Student: The target is a DEAD/DEAH box helicase from Enterobacteriaceae: MNQRRKVITYVDAICGSGKSTTLQHYIKSSLLTNSEAIPPRFLLVMPTHELCGQVREELEQRRRVKSYHVDTETEAVNLLISTLEYDFQHSVIICTHQCFIHYCYRAALETELQNLLRNFSIFVDE

The starting nanobody, numbered sequentially along its chain, is: QVQLVESGGGLVQAGGSLRLSCAASGITFYDATVGWYRQAPGKERELVAGIRAGSTKTYYADSVKGRFTISRDNAKNTVYLQMNSLKPEDTAVYYCAARLPSDPNRVYWGQGTQVTVSS

All structures and binding effects here are computed rather than measured.

What does p.Gly50Ser + p.Tyr59Leu + p.Arg106Tyr do to the binder?

Tutor: The modelled interface deteriorates sharply, leaving no reliable pose. In the starting binder, CDR2's Tyr59 rests against the target's helical Ser82 and Tyr86, Gly50 grazes Tyr86, and CDR3's Arg106 meets target Ile38. Leucine may cover that helix less well than a broad ring.

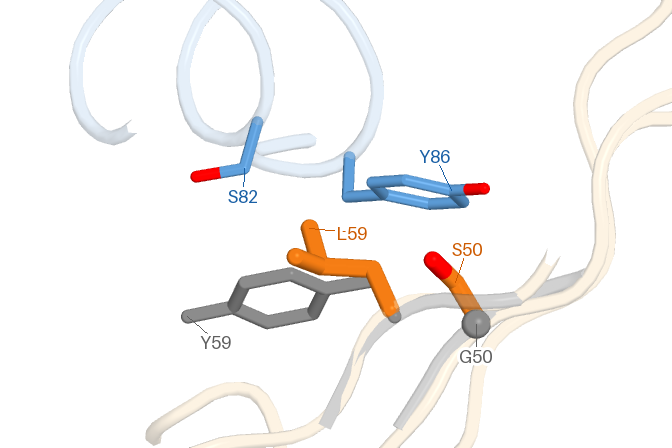
Binder p.Tyr59Leu + p.Gly50Ser is overlaid on the earlier pose by target Ser82 and Tyr86, with old side chains gray, new ones orange and target residues blue. Dashes in these pictures mark polar contacts in a single prediction; the discussion ignores those that don't recur across predictions.

Student: What about p.Arg99Ile + p.Asn105Glu + p.Val107Thr?

Tutor: It deteriorates greatly, and the new contacts are uncertain. Binder Arg99 and Val107 originally touch target Phe88, while Asn105 touches target Ile38. Isoleucine cannot reproduce arginine's hydrogen bond to the target's Glu85 backbone, which may contribute.

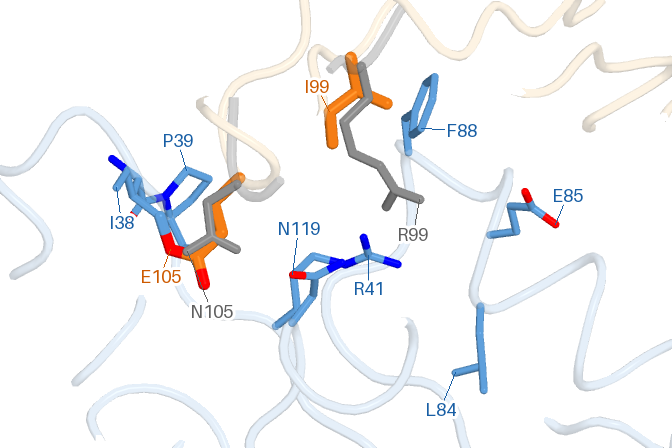
Binder p.Arg99Ile + p.Asn105Glu appears with target Ile38, Glu85 and Phe88.

Student: And p.Phe29Leu + p.Lys57Ser + p.Val107Ile?

Tutor: The modelled interface is essentially unchanged, so the start remains the running best. Binder position 29 still lacks steady contact, 57 still brushes target Tyr86, and Ile107 meets target Phe88 as the similarly hydrophobic valine does.

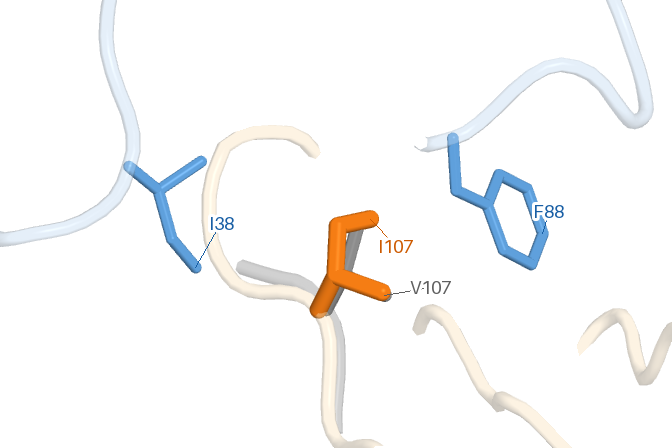
Binder p.Val107Ile appears with target Ile38 and Phe88.

Student: How does p.Thr33Ser + p.Arg52Pro + p.Tyr59Trp fare?

Tutor: There is a large deterioration, with no dependable placement. All three original residues contact target Tyr86, and binder Arg52 forms a salt bridge with target Glu85. Proline removes that charge and constrains the backbone, plausibly disturbing CDR2.

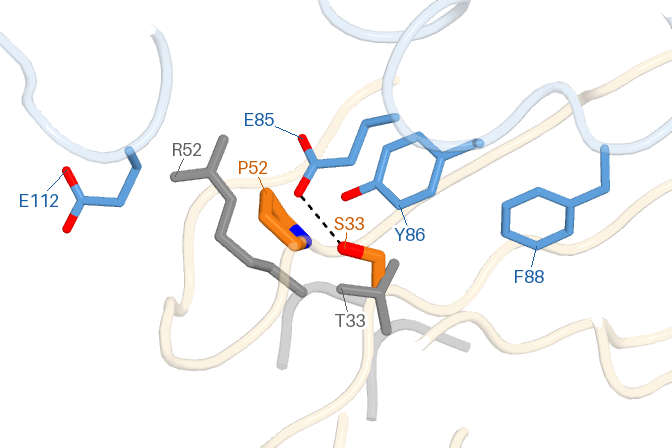
Target Glu85 and Tyr86 accompany binder p.Arg52Pro + p.Thr33Ser.

Student: What follows from p.Thr33Ser + p.Ile51Thr + p.Pro104Val?

Tutor: The modelled interface deteriorates badly, its geometry unresolved. Beforehand, binder Thr33 and, marginally, Ile51 touch target Tyr86, while Pro104 meets target Asn119. Trimming nonpolar groups and removing proline's rigidity could loosen these loops.

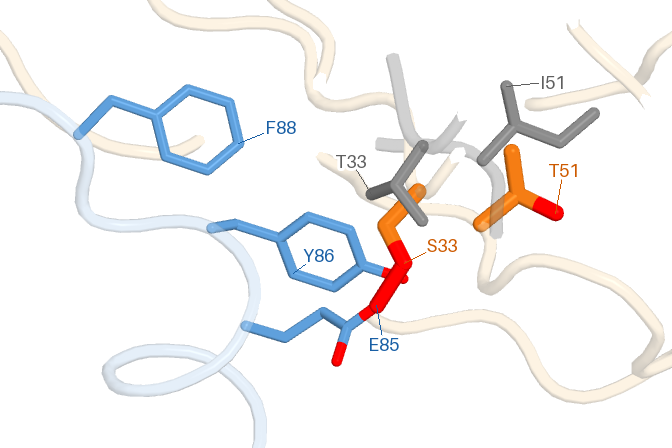
Binder p.Thr33Ser + p.Ile51Thr appears with target Glu85, Tyr86 and Phe88.

Student: And the variant p.Tyr59Gly + p.Arg99Lys + p.Val107Arg?

Tutor: It deteriorates severely, without a credible pose. Glycine deletes the ring lying against target Ser82 and Tyr86, lysine may miss arginine's hydrogen bond to target Glu85, and binder position 107 brings charge to a hydrophobic contact with target Phe88. Any could matter.

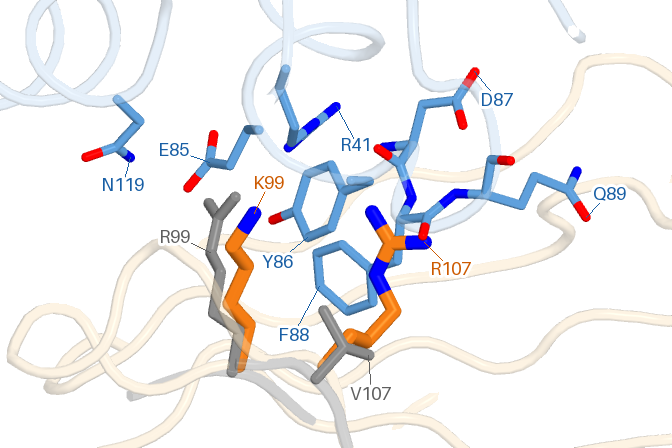
Binder p.Arg99Lys + p.Val107Arg is overlaid on the earlier pose by target Arg41, Glu85 and Phe88.

Student: What about p.Phe29Leu + p.Gly54Asn + p.Val107Ala?

Tutor: The modelled interface improves, and all three substitutions enter the running best. Binder Ala107 keeps valine's contact with target Phe88, and binder Pro104 gains a backbone hydrogen bond to target Arg41. Binder positions 29 and 54 have no steady contact before or after. The smaller alanine might let CDR3 settle differently, but no single substitution can be credited.

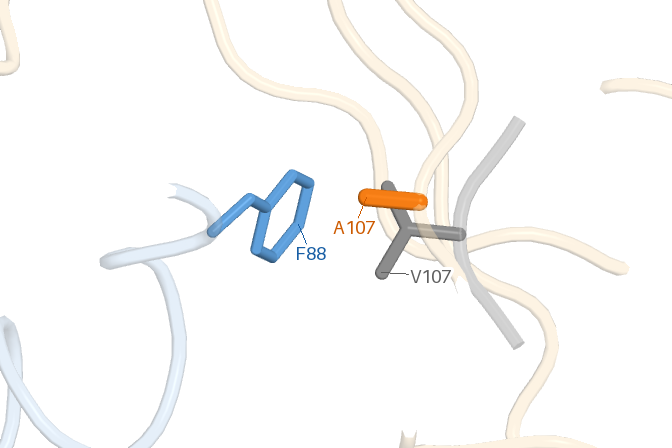
Binder p.Val107Ala appears with target Phe88.

Student: How does p.Gly50Pro + p.Ala98Phe + p.Asn105Arg compare with that design?

Tutor: It deteriorates markedly and cannot be placed reliably. Binder Gly50 and Ala98 only skim target Tyr86 and Phe88, respectively, so their replacements may disturb the nanobody's own shape. Binder Asn105 lies against target Ile38, Pro39 and Arg41, where another arginine could be repelled.

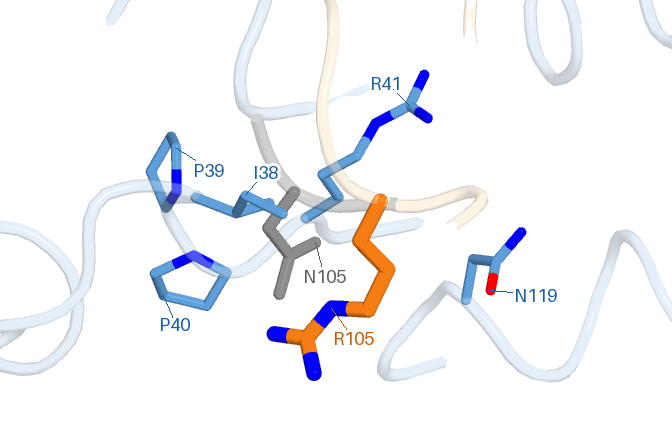
Target Ile38, Pro39 and Arg41 accompany binder p.Asn105Arg.

Student: And p.Thr33Gln + p.Gly35Ile + p.Ile51Leu?

Tutor: The modelled interface deteriorates steeply, leaving the new contacts unknown. In the running best, Thr33 meets target Tyr86 and Phe88, while binder Gly35 grazes Phe88 and Ile51 grazes Tyr86. Larger side chains at 33 and 35 may crowd those rings.

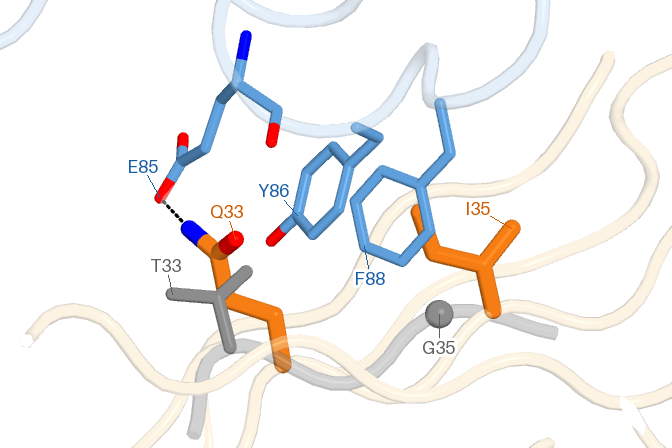
Binder p.Thr33Gln + p.Gly35Ile appears with target Glu85, Tyr86 and Phe88.

Student: What happens with p.Tyr30Arg + p.Asp103Glu + p.Ala107Phe?

Tutor: The modelled interface improves, making this variant the running best. Binder Phe107 keeps alanine's contact with target Phe88 and also reaches target Arg41; an aromatic ring can suit both another ring and a positive charge. The longer Glu103 rests on target Ile38, which aspartate only brushes, while binder position 30 remains without steady contact.

Elsewhere, binder Asn105 trades its Ile38 contact for a hydrogen bond to the target's Asn119 backbone. Binder Arg99 is no longer close to the like-charged Arg41, though Pro104 loses its hydrogen bond to that target residue. The gain may reflect this whole rearrangement.

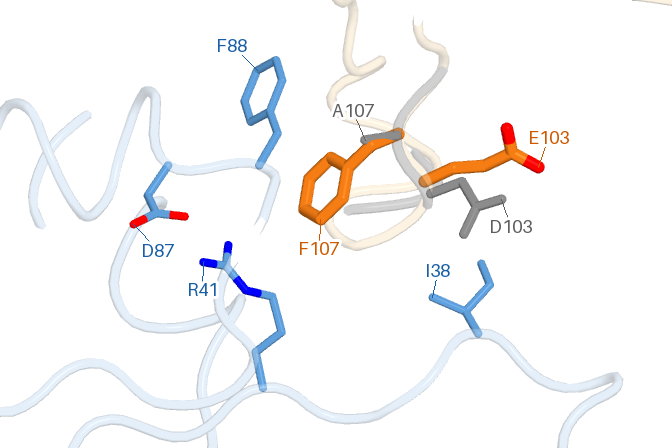
Binder p.Ala107Phe + p.Asp103Glu appears with target Ile38, Arg41 and Phe88.

Student: What about p.Val34Phe + p.Gly50Ser + p.Pro104Asp?

Tutor: A large deterioration follows, with no trustworthy pose. Binder Val34 and Gly50 scarcely reach target Tyr86, so their contacts explain little. Replacing binder Pro104, which sits against target Asn119, may make CDR3 too flexible.

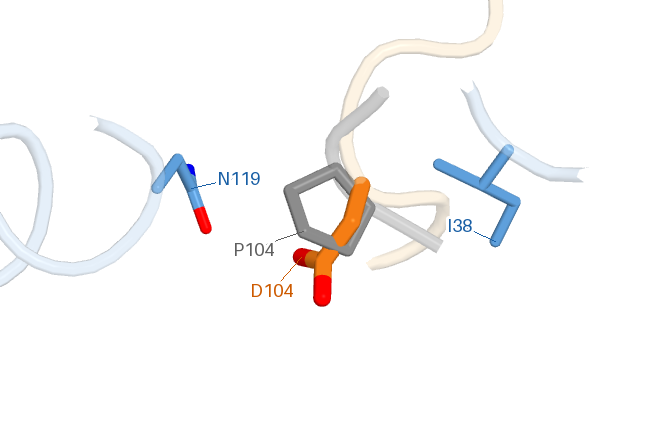
Target Ile38 and Asn119 accompany binder p.Pro104Asp.

Student: And p.Ile51Met + p.Arg52Lys + p.Asn105Ser?

Tutor: The modelled interface deteriorates greatly. Binder Met51 grazes target Tyr86 like isoleucine. Lys52 keeps the backbone hydrogen bond to Tyr86 and the salt bridge to target Glu85, but pairs with target Glu112 instead of Glu110. Ser105 still touches target Arg41, adds Ile38 and Pro39, and bonds to the target backbone at Pro39 instead of Asn119.

Binder Thr33 gains a hydrogen bond and Arg99 a salt bridge to Glu85, while binder Arg106 loses Ile38. These exchanges don't readily explain so large a decline.

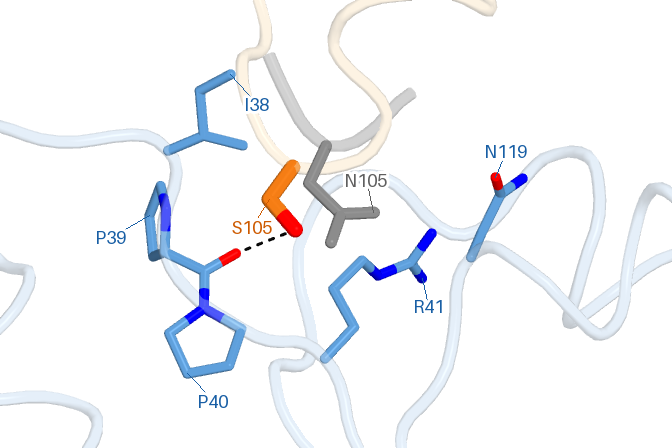
Binder p.Asn105Ser appears with target Ile38, Pro39, Arg41 and Asn119.

Student: How does p.Gly50Tyr + p.Arg52Lys + p.Tyr59Phe do?

Tutor: It deteriorates heavily, and no clear pose emerges. Tyrosine may not fit where glycine skims target Tyr86. Lysine offers target Glu85 and Glu110 fewer hydrogen-bond donors than arginine, and phenylalanine removes the hydroxyl from the ring beside target Ser82.

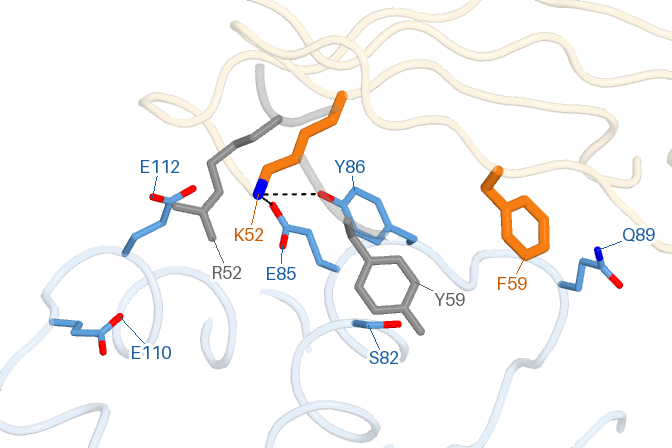
Binder p.Arg52Lys + p.Tyr59Phe appears with target Ser82, Glu85, Tyr86 and Glu110.

Student: What of p.Arg52Asn + p.Arg99Thr + p.Phe107Asp?

Tutor: The modelled interface deteriorates drastically, with no settled arrangement. Neutral asparagine cannot keep the salt bridges to target Glu85 and Glu110, threonine is probably too short to reach Glu85's backbone, and aspartate replaces a ring against target Phe88 with a charge.

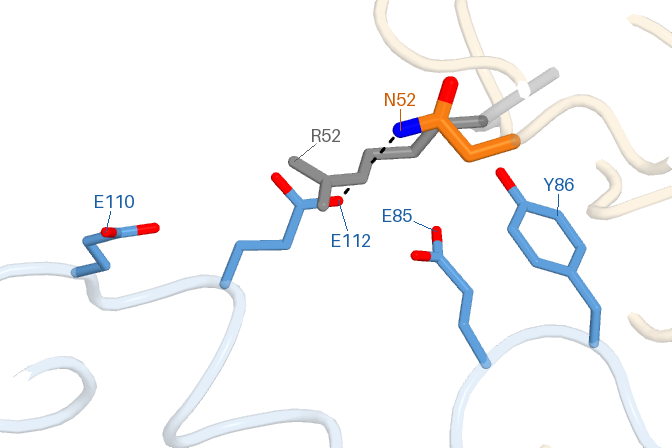
Target Glu85, Tyr86, Glu110 and Glu112 accompany binder p.Arg52Asn.

Student: And p.Val34Tyr + p.Ala97Ser + p.Arg106Phe?

Tutor: Here it deteriorates sharply, leaving the binder's placement uncertain. Binder Val34 grazes target Tyr86, Ala97 contacts target Phe88, and Arg106 contacts target Ile38. Serine's hydroxyl may suit Phe88 poorly, or the new rings may not fit.

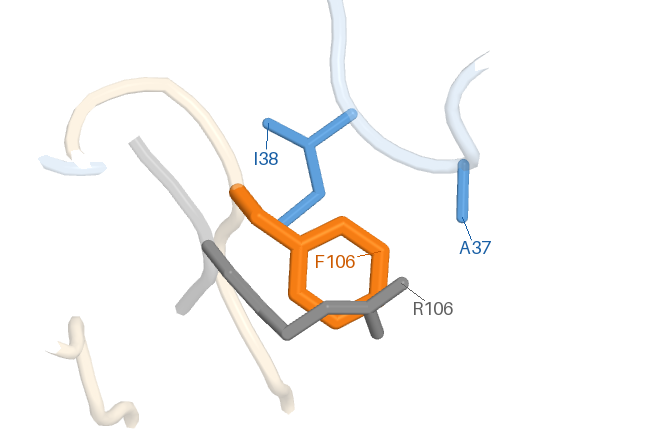
Binder p.Arg106Phe appears with target Ala37 and Ile38.

Student: What does p.Ile51Val + p.Arg99Leu + p.Phe107Leu do?

Tutor: The modelled interface deteriorates severely, without a reliable pose. Binder Ile51 hardly touches target Tyr86, whereas Arg99 and Phe107 both lie against target Phe88. Leucines are hydrophobic but supply neither the hydrogen bond to target Glu85 nor an aromatic face for target Arg41, which may explain the decline.

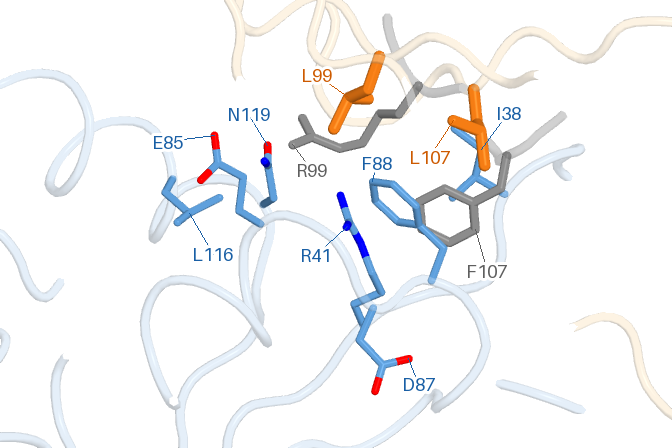
Binder p.Arg99Leu + p.Phe107Leu appears with target Arg41, Glu85 and Phe88.

Student: Which design is best overall?

Tutor: The one carrying p.Phe29Leu + p.Tyr30Arg + p.Gly54Asn + p.Asp103Glu + p.Val107Phe relative to the start. Its modelled interface improves greatly on the original, though the prediction is only moderately confident.

Its sequence is: QVQLVESGGGLVQAGGSLRLSCAASGITLRDATVGWYRQAPGKERELVAGIRANSTKTYYADSVKGRFTISRDNAKNTVYLQMNSLKPEDTAVYYCAARLPSEPNRFYWGQGTQVTVSS

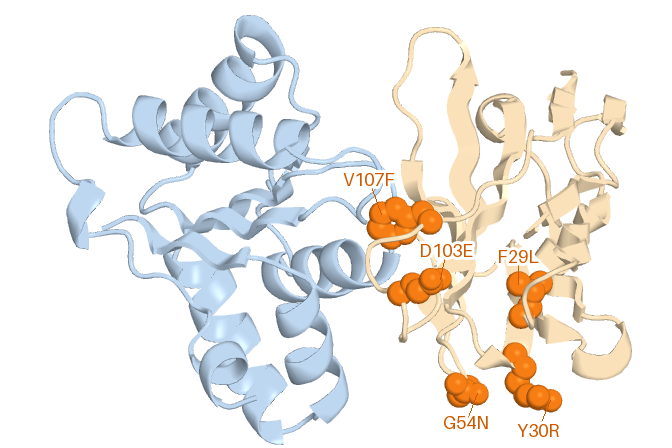
The whole complex shows the target in pale blue and the binder in pale orange, with side chains that differ from the start as orange spheres.

Student: What does this target want from a binder?

Tutor: The predictions favor enclosing target Tyr86 and Phe88. Binder Thr33, Leu47 and aromatic Tyr59 cover Tyr86, while small Ala97, long Arg99 and aromatic Tyr37, Phe107 and Trp109 surround Phe88. Position 107 also accommodates alanine, valine and isoleucine, but phenylalanine additionally reaches target Arg41.

Around that core, they favor binder Arg52 facing target Glu85 and Glu110, and binder Arg99 bonding to Glu85's backbone. CDR3's Glu103, Pro104, Asn105 and Arg106 line target Ile38, Arg41 and Asn119. In the framework, Glu44 pairs with target Arg56, and Arg45 holds target Gln89.

They disfavor variants that replace binder Arg52, Tyr59, Arg99, Pro104 or Asn105, even conservatively, or that enlarge Gly35 or Gly50. Because substitutions always come in groups, these are cautions about combinations, and each position's share remains an inference.